Q: The target is a putative lipoprotein from Enterobacterales: MKTRFLLMPALFGVALLAGCTSDYVMATKDGQMILTDGKPEIDKTTGLIRYTDERGNERQINGNDVSQIIER

The starting binder is a nanobody, numbered sequentially along its chain: QVQLQESGGGLVQAGGSLRLSCTTSGRTSSIDAMSWFRQAPGEEREFVGAIFLREGDIYYADSVKGRFTISRDNAKNTFYLQMNSLKTEDTAVYYCAANRPNPSEGVPSVDYWGQGTQVTVSS

A model of the two together, with the target as the first chain:
């Protein structure tokens, strides 16, 4: 009588979504430094930039007020 | 109050170098970041670069990255902008700015500005 092999539950290999999540600094034209969690998203229809602040709150800023967006 | 005084501006040929200085005085213990901004005639003020004093992280605008270097001398309370490979589009009034600490509810803002120093790059 042959030995039965146990079924291995090896189904859950880690799917590597090799996403490099990045945080950013936005410098405004009036001197404000805004630290973000994740990449700011520019809405070209409205000109607004949506971002998540370091506290986890979703925020918006007028893109015309931003001088530079810098990956950190 | 924090006082900021820029120096080192002047006229320089394209391809040349200048070093700007920003000396801080007053109650500087609450400053979290130091930055450089510039404003050319008829343009809005633009970010040049900054140092976050606690972590030491330094950031530059894309237009100056690789050409400009920020440094500091804590013993002299002085913050520097070394500008190399200058271009005519770098012509502007350069401002030093200082930020207060970022409390839990507040977003850091620029609280203090210097008077500016003129940099003129001739071709």
């Amino acid at each position: 009588m042959k030995t039965r092999f146990l079924l291995m539950p090896a189904l859950f290999g880690v799917a590597l979504l090799a996403g490099c999540t990045s945080d950013y600094v936005m410098a405004t034209k009036d001197g404000q430094m805004i630290l973000t969690d994740g990449k700011p998203e520019i809405d070209k229809t409205t000109g607004l930039i949506r971002y998540t602040d370091e506290r986890g709150n979703e925020r918006q800023i007028n893109g015309n007020d931003v001088s530079q967006i810098i990956e950190r | 109050q924090v006082q900021l005084q820029e120096s080192g501006g002047g006229l320089v040929q394209a391809g040349g170098s200048l070093r700007l200085s920003c000396t801080t005085s007053g109650r500087t213990s609450s400053i979290d970041a130091m930055s450089w901004f510039r404003q050319a005639p008829g343009e809005e003020r633009e970010f040049v670069g900054a140092i976050f004093l606690r972590e030491g992280d330094i950031y530059y605008a894309d237009s100056v990255k690789g050409r400009f270097t920020i440094s500091r001398d804590n013993a002299k309370n002085t913050f520097y902008l070394q500008m190399n490979s200058l271009k005519t589009e770098d012509t502007a009034v350069y401002y030093c700015a200082a930020n207060r600490p970022n409390p839990s509810e507040g977003v850091p803002s620029v609280d203090y500005w210097g008077q500016g120093t003129q940099v003129t790059v001739s071709s």

A: Every structure and outcome here is a computed prediction, not a measurement.

Q: The first round is Ser35→Trp in the binder's CDR1, where serine grazes target Met33. Is predicted complex formation favoured or disfavoured?

A: Disfavoured. The variant cannot be placed reliably on the target, so its contacts are unknown. Tryptophan may be too bulky here.

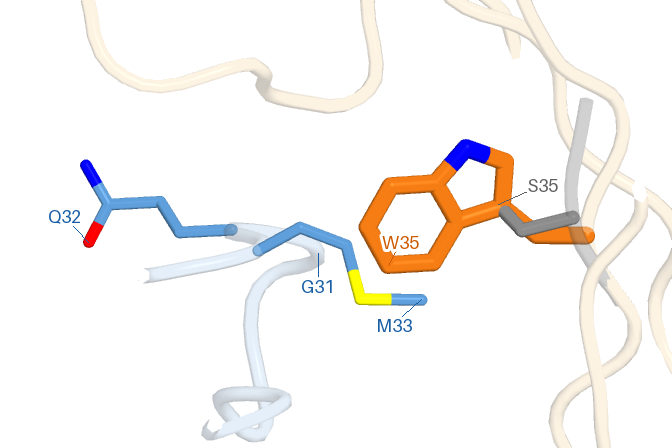
Ser35→Trp near target Gly31, Gln32 and Met33, with the old side chain gray, the new one orange and target residues blue. These views use one predicted model apiece and draw its polar contacts as dashes; a bond that most other predictions lack is treated as absent in the text.

Q: Asn102→Phe changes a CDR3 residue that brushes target Glu54. Is this variant predicted to bind worse than the running best?

A: No, it is equivalent. Phenylalanine rests against target Ile34, but that hydrophobic contact apparently adds little. The starting design stays.

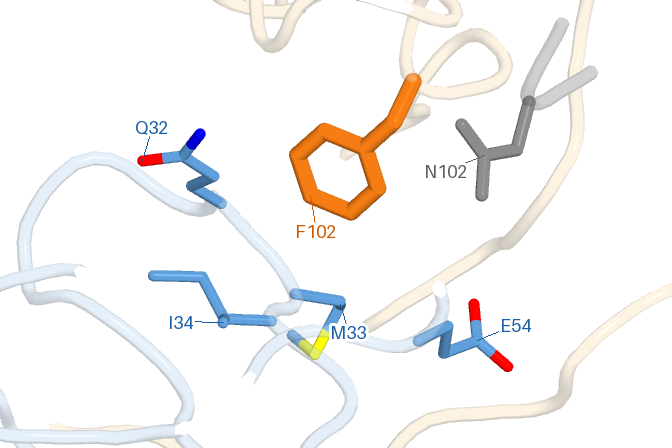
Asn102→Phe beside target Ile34 and Glu54.

Q: Next, Met34→Leu in CDR1 joins Pro101→Arg and Ser104→Arg in CDR3. Only Ser104 reaches the target, faintly, at Arg55. True or false: together they would favour predicted binding.

A: True, and all three enter the running best. Arg101 lies against target Leu35, while Leu34 and Arg104 make no lasting contact. Arginine's reach at 101 may help, but no substitution can be credited alone.

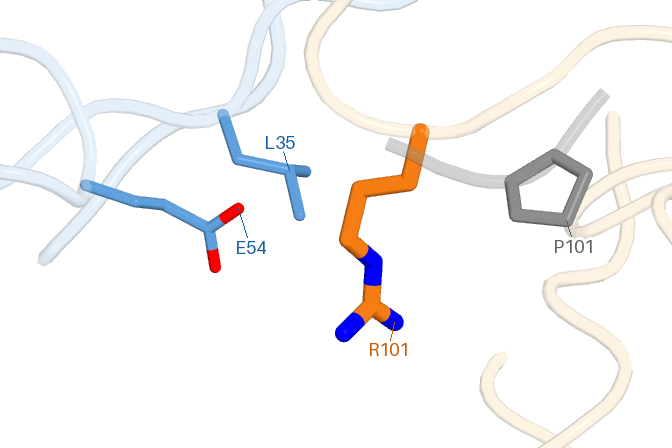
Pro101→Arg near target Leu35 and Glu54, with the old binder laid onto the new pose.

Q: Val110→Asn replaces a CDR3 valine lying against target Gly31. Would the variant be expected to bind less well than the running best?

A: No, comparable binding is predicted, and valine stays. Asparagine has no stable target contact, suggesting that valine's packing contributes little.

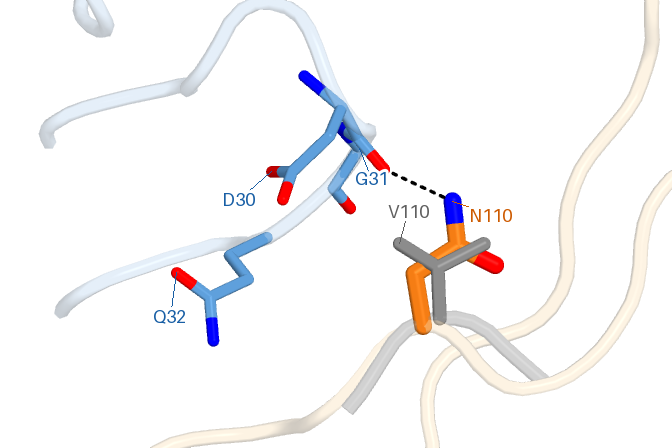
Val110→Asn beside target Asp30, Gly31 and Gln32.

Q: In CDR2, Phe52 covers target Val25, Met33 and Leu35. How is predicted binding affected by Phe52→Ile?

A: Negatively. Isoleucine keeps Met33 and Leu35 but loses Val25, probably fitting this hydrophobic patch less well than a flat ring. New salt bridges, from binder Arg54 to target Glu54 and binder Glu105 to target Arg55, do not compensate.

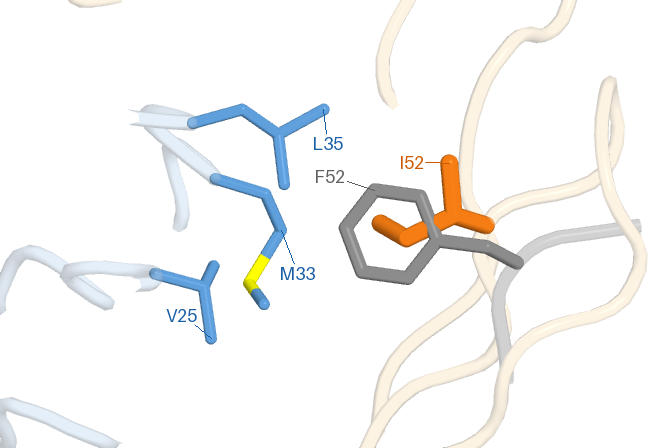
Phe52→Ile with target Val25, Met33 and Leu35.

Q: Tyr59, also in CDR2, contacts target Val25, Ile70 and Arg72. Does Tyr59→Phe leave the modelled affinity intact?

A: No, it drops. Phenylalanine keeps all three partners, and binder Asp57 gains a salt bridge to target Arg72. The hydroxyl seems to matter, though the contacts do not show why.

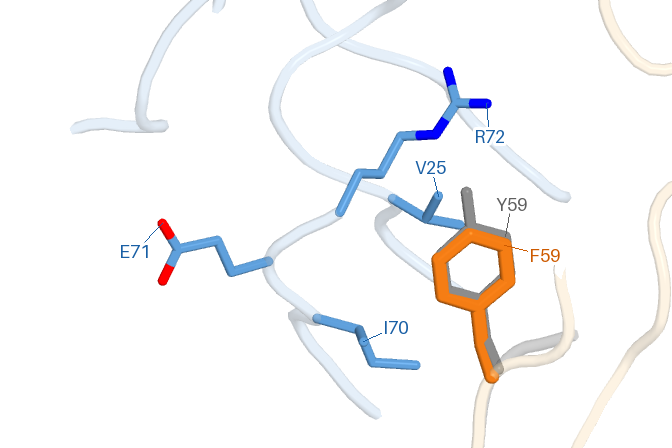
Tyr59→Phe with target Val25, Ile70 and Arg72.

Q: Phe52→Trp enlarges the ring over target Val25, Met33 and Leu35. Do the predictions favour or disfavour it?

A: They strongly disfavour it. Tryptophan touches Met33 and Leu35 but, like isoleucine, misses Val25. The site probably requires a particular shape as well as hydrophobicity.

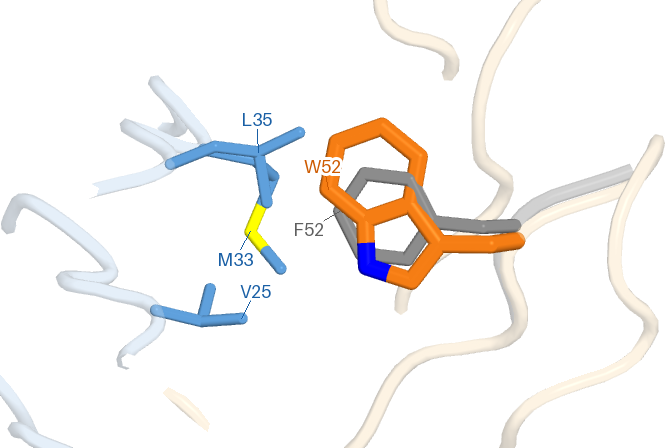
Phe52→Trp with target Val25, Met33 and Leu35.

Q: Pro108→Phe replaces a CDR3 proline that skims target Gln32. Is the variant computed to bind worse than the running best?

A: No, better, and it becomes the running best. Phe108 meets target Met33 and Leu35 and forms a backbone-to-backbone hydrogen bond with Met33. Proline lacks an amide hydrogen and restricts the backbone, so replacing it plausibly lets the loop pair with this strand. Binder Asn99 also gains target Met33, and binder Val107 gains Gln32 and Ile34, while binder Phe47 loses Met33 and binder Phe52 loses Val25.

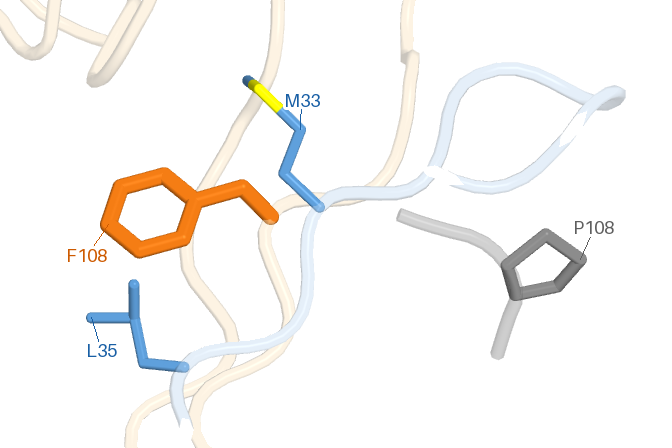
Pro108→Phe near target Met33 and Leu35, with the old binder laid onto the new pose.

Q: Val107→Ala trims the CDR3 side chain now against target Gln32 and Ile34. True or false: this would favour modelled binding.

A: False; predicted binding is unaffected, and valine stays. Alanine only grazes target Gln32, Met33 and Ile34, so close packing here looks dispensable.

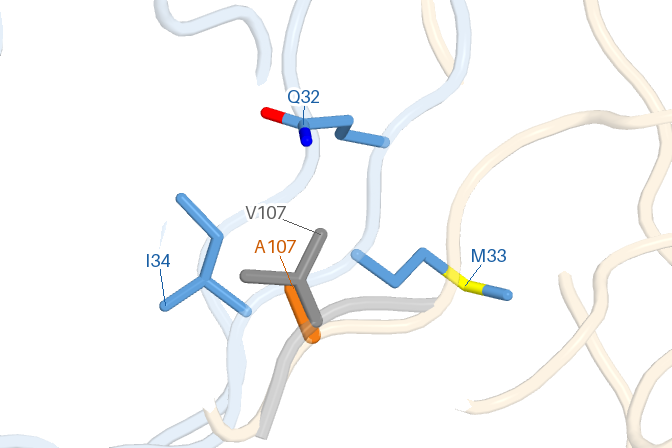
Val107→Ala beside target Gln32, Met33 and Ile34.

Q: Binder Ser35 now sits against target Met33. Would the Ser35→Tyr variant be expected to bind less well?

A: Yes, its predicted binding is much weaker. As with tryptophan, no dependable arrangement of the complex emerges. There may be too little room for a ring.

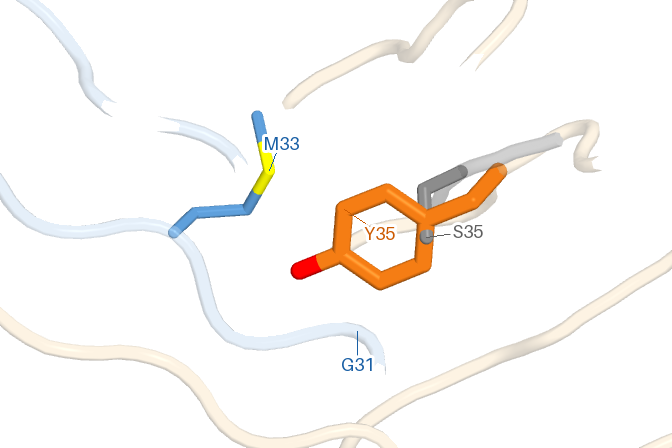
Ser35→Tyr near target Gly31 and Met33.

Q: Tyr59→Asn removes the ring touching target Val25, Ile70 and Arg72. How is modelled binding affected?

A: Negatively. Asparagine keeps Val25 and Arg72, hydrogen bonding to the latter, but loses Ile70. Among other shifts, binder Asp62 loses its hydrogen bonds to target Gln68. A small polar group apparently cannot stand in for tyrosine.

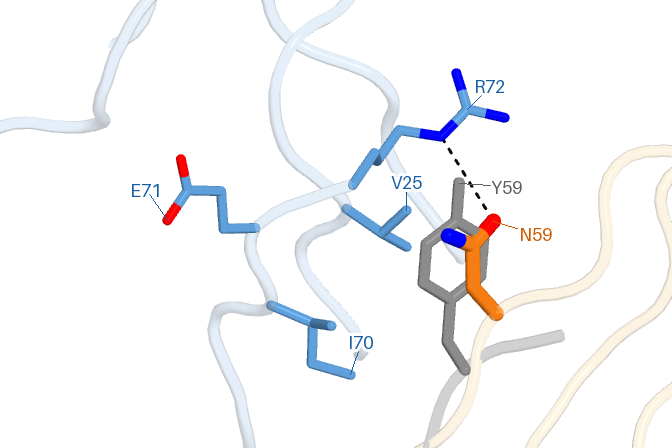
Tyr59→Asn with target Val25, Ile70 and Arg72.

Q: Binder Phe108 contacts target Met33 and Leu35. Does Phe108→Met leave predicted affinity intact?

A: Yes, though without a gain, so phenylalanine stays. Methionine loses Leu35 but keeps both the packing and the backbone bond with Met33, which may matter more than the ring.

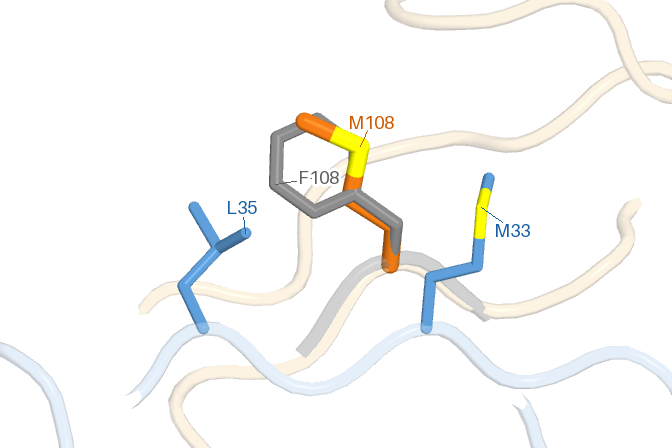
Phe108→Met beside target Met33 and Leu35.

Q: Val110→Ala shortens the side chain against target Gly31. Is predicted complex formation favoured or disfavoured?

A: Favoured, and Ala110 joins the running best. It still contacts Gly31, so the contacts leave the gain unexplained. A methyl group may fit more comfortably than either valine or asparagine.

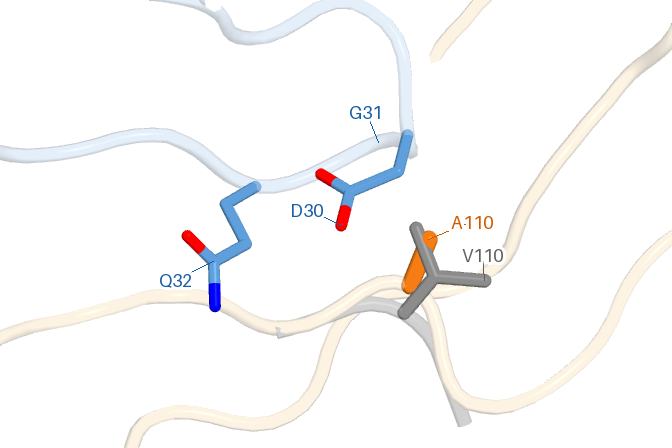
Val110→Ala beside target Asp30, Gly31 and Gln32.

Q: This round combines Ser35→Tyr, Phe52→Ile and Arg104→Gly. Beforehand, the serine brushes target Met33, the phenylalanine covers Met33 and Leu35, and the arginine skims Arg55. Is predicted binding worse?

A: Yes, far worse. Tyr35 meets target Met33, Ile52 keeps both partners, and Gly104 has none. Binder Asn99 loses target Gly31 and Met33, and binder Arg101 loses a salt bridge to target Glu54. The first two substitutions are each unfavourable alone, making them the likely causes.

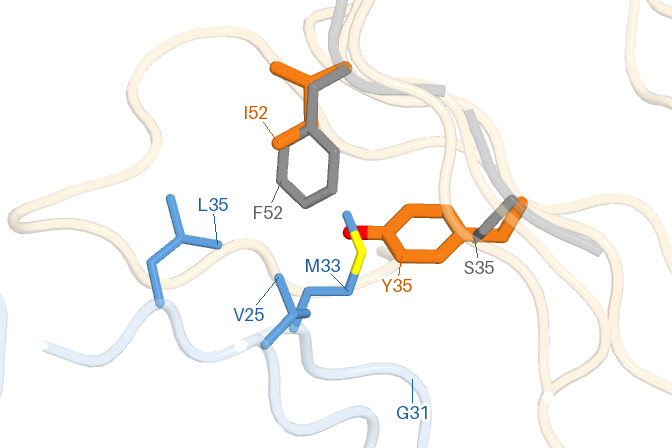
Phe52→Ile and Ser35→Tyr with target Val25, Gly31, Met33 and Leu35.

Q: Next come Arg104→Tyr, Val107→Ser and Phe108→Leu. On the target, the arginine grazes Arg55, the valine contacts Gln32 and Ile34, and the phenylalanine Met33 and Leu35. True or false: the set would favour predicted binding.

A: False; computed binding is about the same, and none is kept. Tyr104 brushes target Arg55 and Arg59, Ser107 keeps its partners and hydrogen bonds to target Gln32, and Leu108 preserves the packing and backbone bond. This stretch seems tolerant.

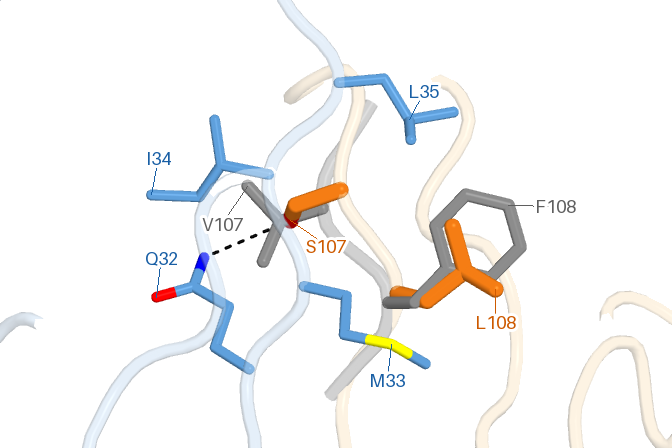
Phe108→Leu and Val107→Ser along target Gln32, Met33, Ile34 and Leu35.

Q: Phe52→Asn, Arg101→Ser and Arg104→Lys alter, respectively, the ring on target Met33 and Leu35, the salt bridge to target Glu54 and a glancing contact with target Arg55. Would this variant be expected to bind less well?

A: Yes, its modelled binding is far weaker. Asn52 and Ser101 make no consistent contact, and Lys104 only skims target Arg55 and Arg59. Uncovering the hydrophobic patch is a plausible cause, but cannot be separated from losing the salt bridge.

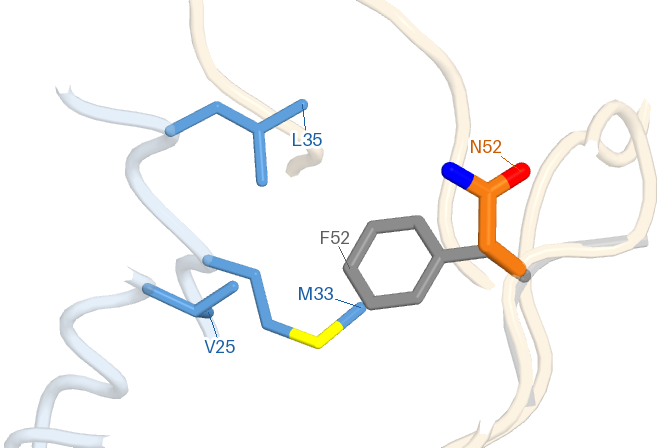
Phe52→Asn with target Val25, Met33 and Leu35.

Q: Now take Tyr59→Trp with Asn99→Ser and Val107→Glu in CDR3. On the target, the tyrosine contacts Val25, Ile70 and Arg72, the asparagine touches Met33 and hydrogen bonds to Gly31's backbone, and the valine meets Gln32 and Ile34. How is predicted binding affected?

A: Negatively. Trp59 adds target Ser22, Asp23, Tyr24 and Leu35, and Glu107 adds a hydrogen bond to target Gln32, but Ser99 retains only a faint touch on target Met33. The lost Gly31 bond or the larger ring could outweigh the extra contacts.

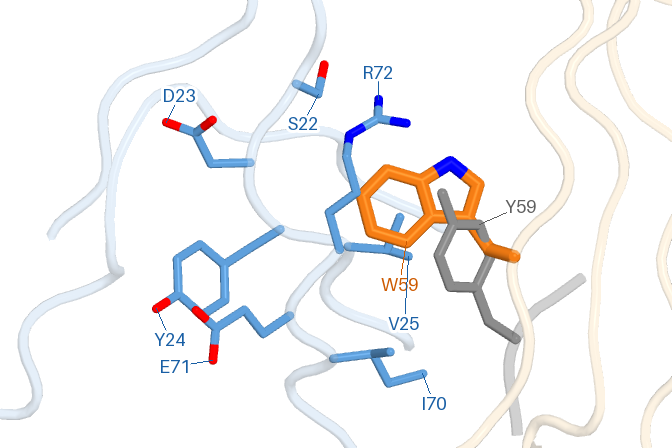
Tyr59→Trp with target Ser22 through Val25 and Ile70 through Arg72.

Q: Does Tyr59→Thr, again facing target Val25, Ile70 and Arg72, leave computed affinity intact?

A: No, it drops sharply, although threonine keeps all three partners and hydrogen bonds to Arg72. Binder Phe47 and Ala61 lose packing against target Gln68, and Phe47's backbone bond moves from target Ser67 to Gln68. The shorter side chain may shift how the framework sits.

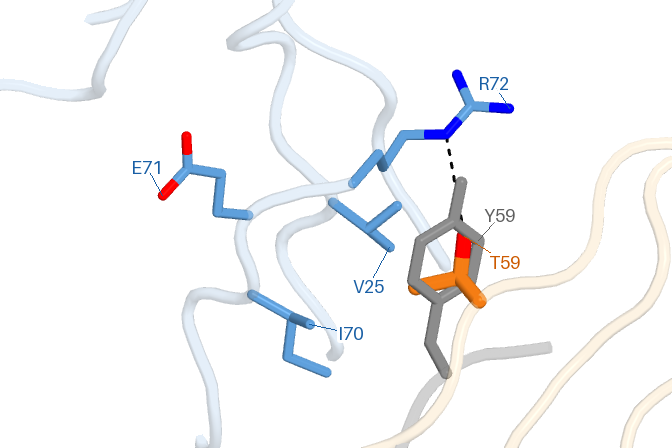
Tyr59→Thr with target Val25, Ile70 and Arg72.

Q: Val107→Ile adds a carbon against target Gln32 and Ile34. Is complex formation favoured or disfavoured?

A: Neither; it is predicted to be unaffected, and valine stays. Isoleucine touches the same residues, consistent with a permissive position.

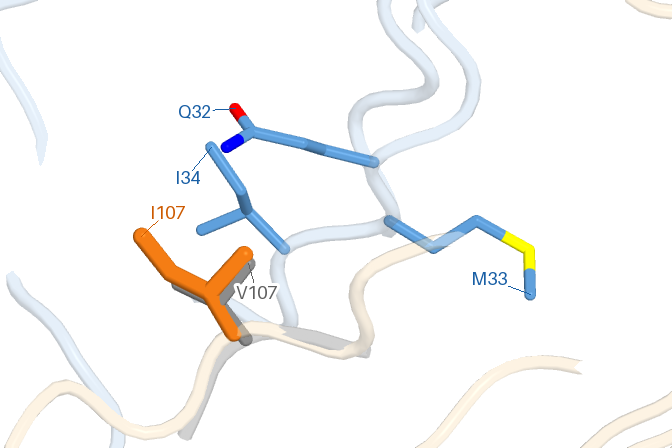
Val107→Ile beside target Gln32, Met33 and Ile34.

Q: Which design ranks best overall?

A: The one carrying Met34→Leu, Pro101→Arg, Ser104→Arg, Pro108→Phe and Val110→Ala. Its interface is confidently modelled, and its predicted binding is far better than the start's: QVQLQESGGGLVQAGGSLRLSCTTSGRTSSIDALSWFRQAPGEEREFVGAIFLREGDIYYADSVKGRFTISRDNAKNTFYLQMNSLKTEDTAVYYCAANRRNPREGVFSADYWGQGTQVTVSS

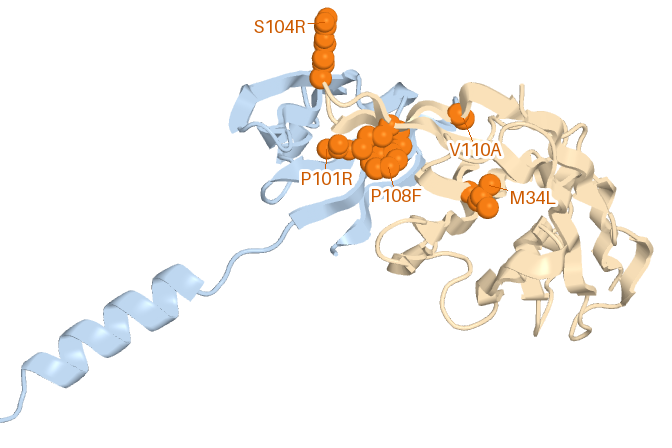
The whole final complex, with the target pale blue, the binder pale orange and side chains that differ from the start as orange spheres.

Q: What does this target want from a binder?

A: The predictions favour close cover of its hydrophobic strand residues: binder Phe52 over target Met33 and Leu35, and binder Tyr59 against target Val25 and Ile70, beside Arg72. Every variant replacing either ranks lower. The binder's framework adds contacts that no round tests directly, including Phe37 and Trp113 on target Gly31, Glu44 paired with target Lys29, and Phe47 and Asp62 at target Gln68.

In CDR3, they favour alanine at 110 and a residue at 108 whose backbone can bond to target Met33, with phenylalanine, methionine and leucine all serving. Binder Asn99 and Arg101 supply polar contacts, though their value is never isolated, while 102, 104 and 107 appear tolerant. The predictions argue against proline at 108, large aromatic rings at 35, and even conservative substitutions at 52 and 59.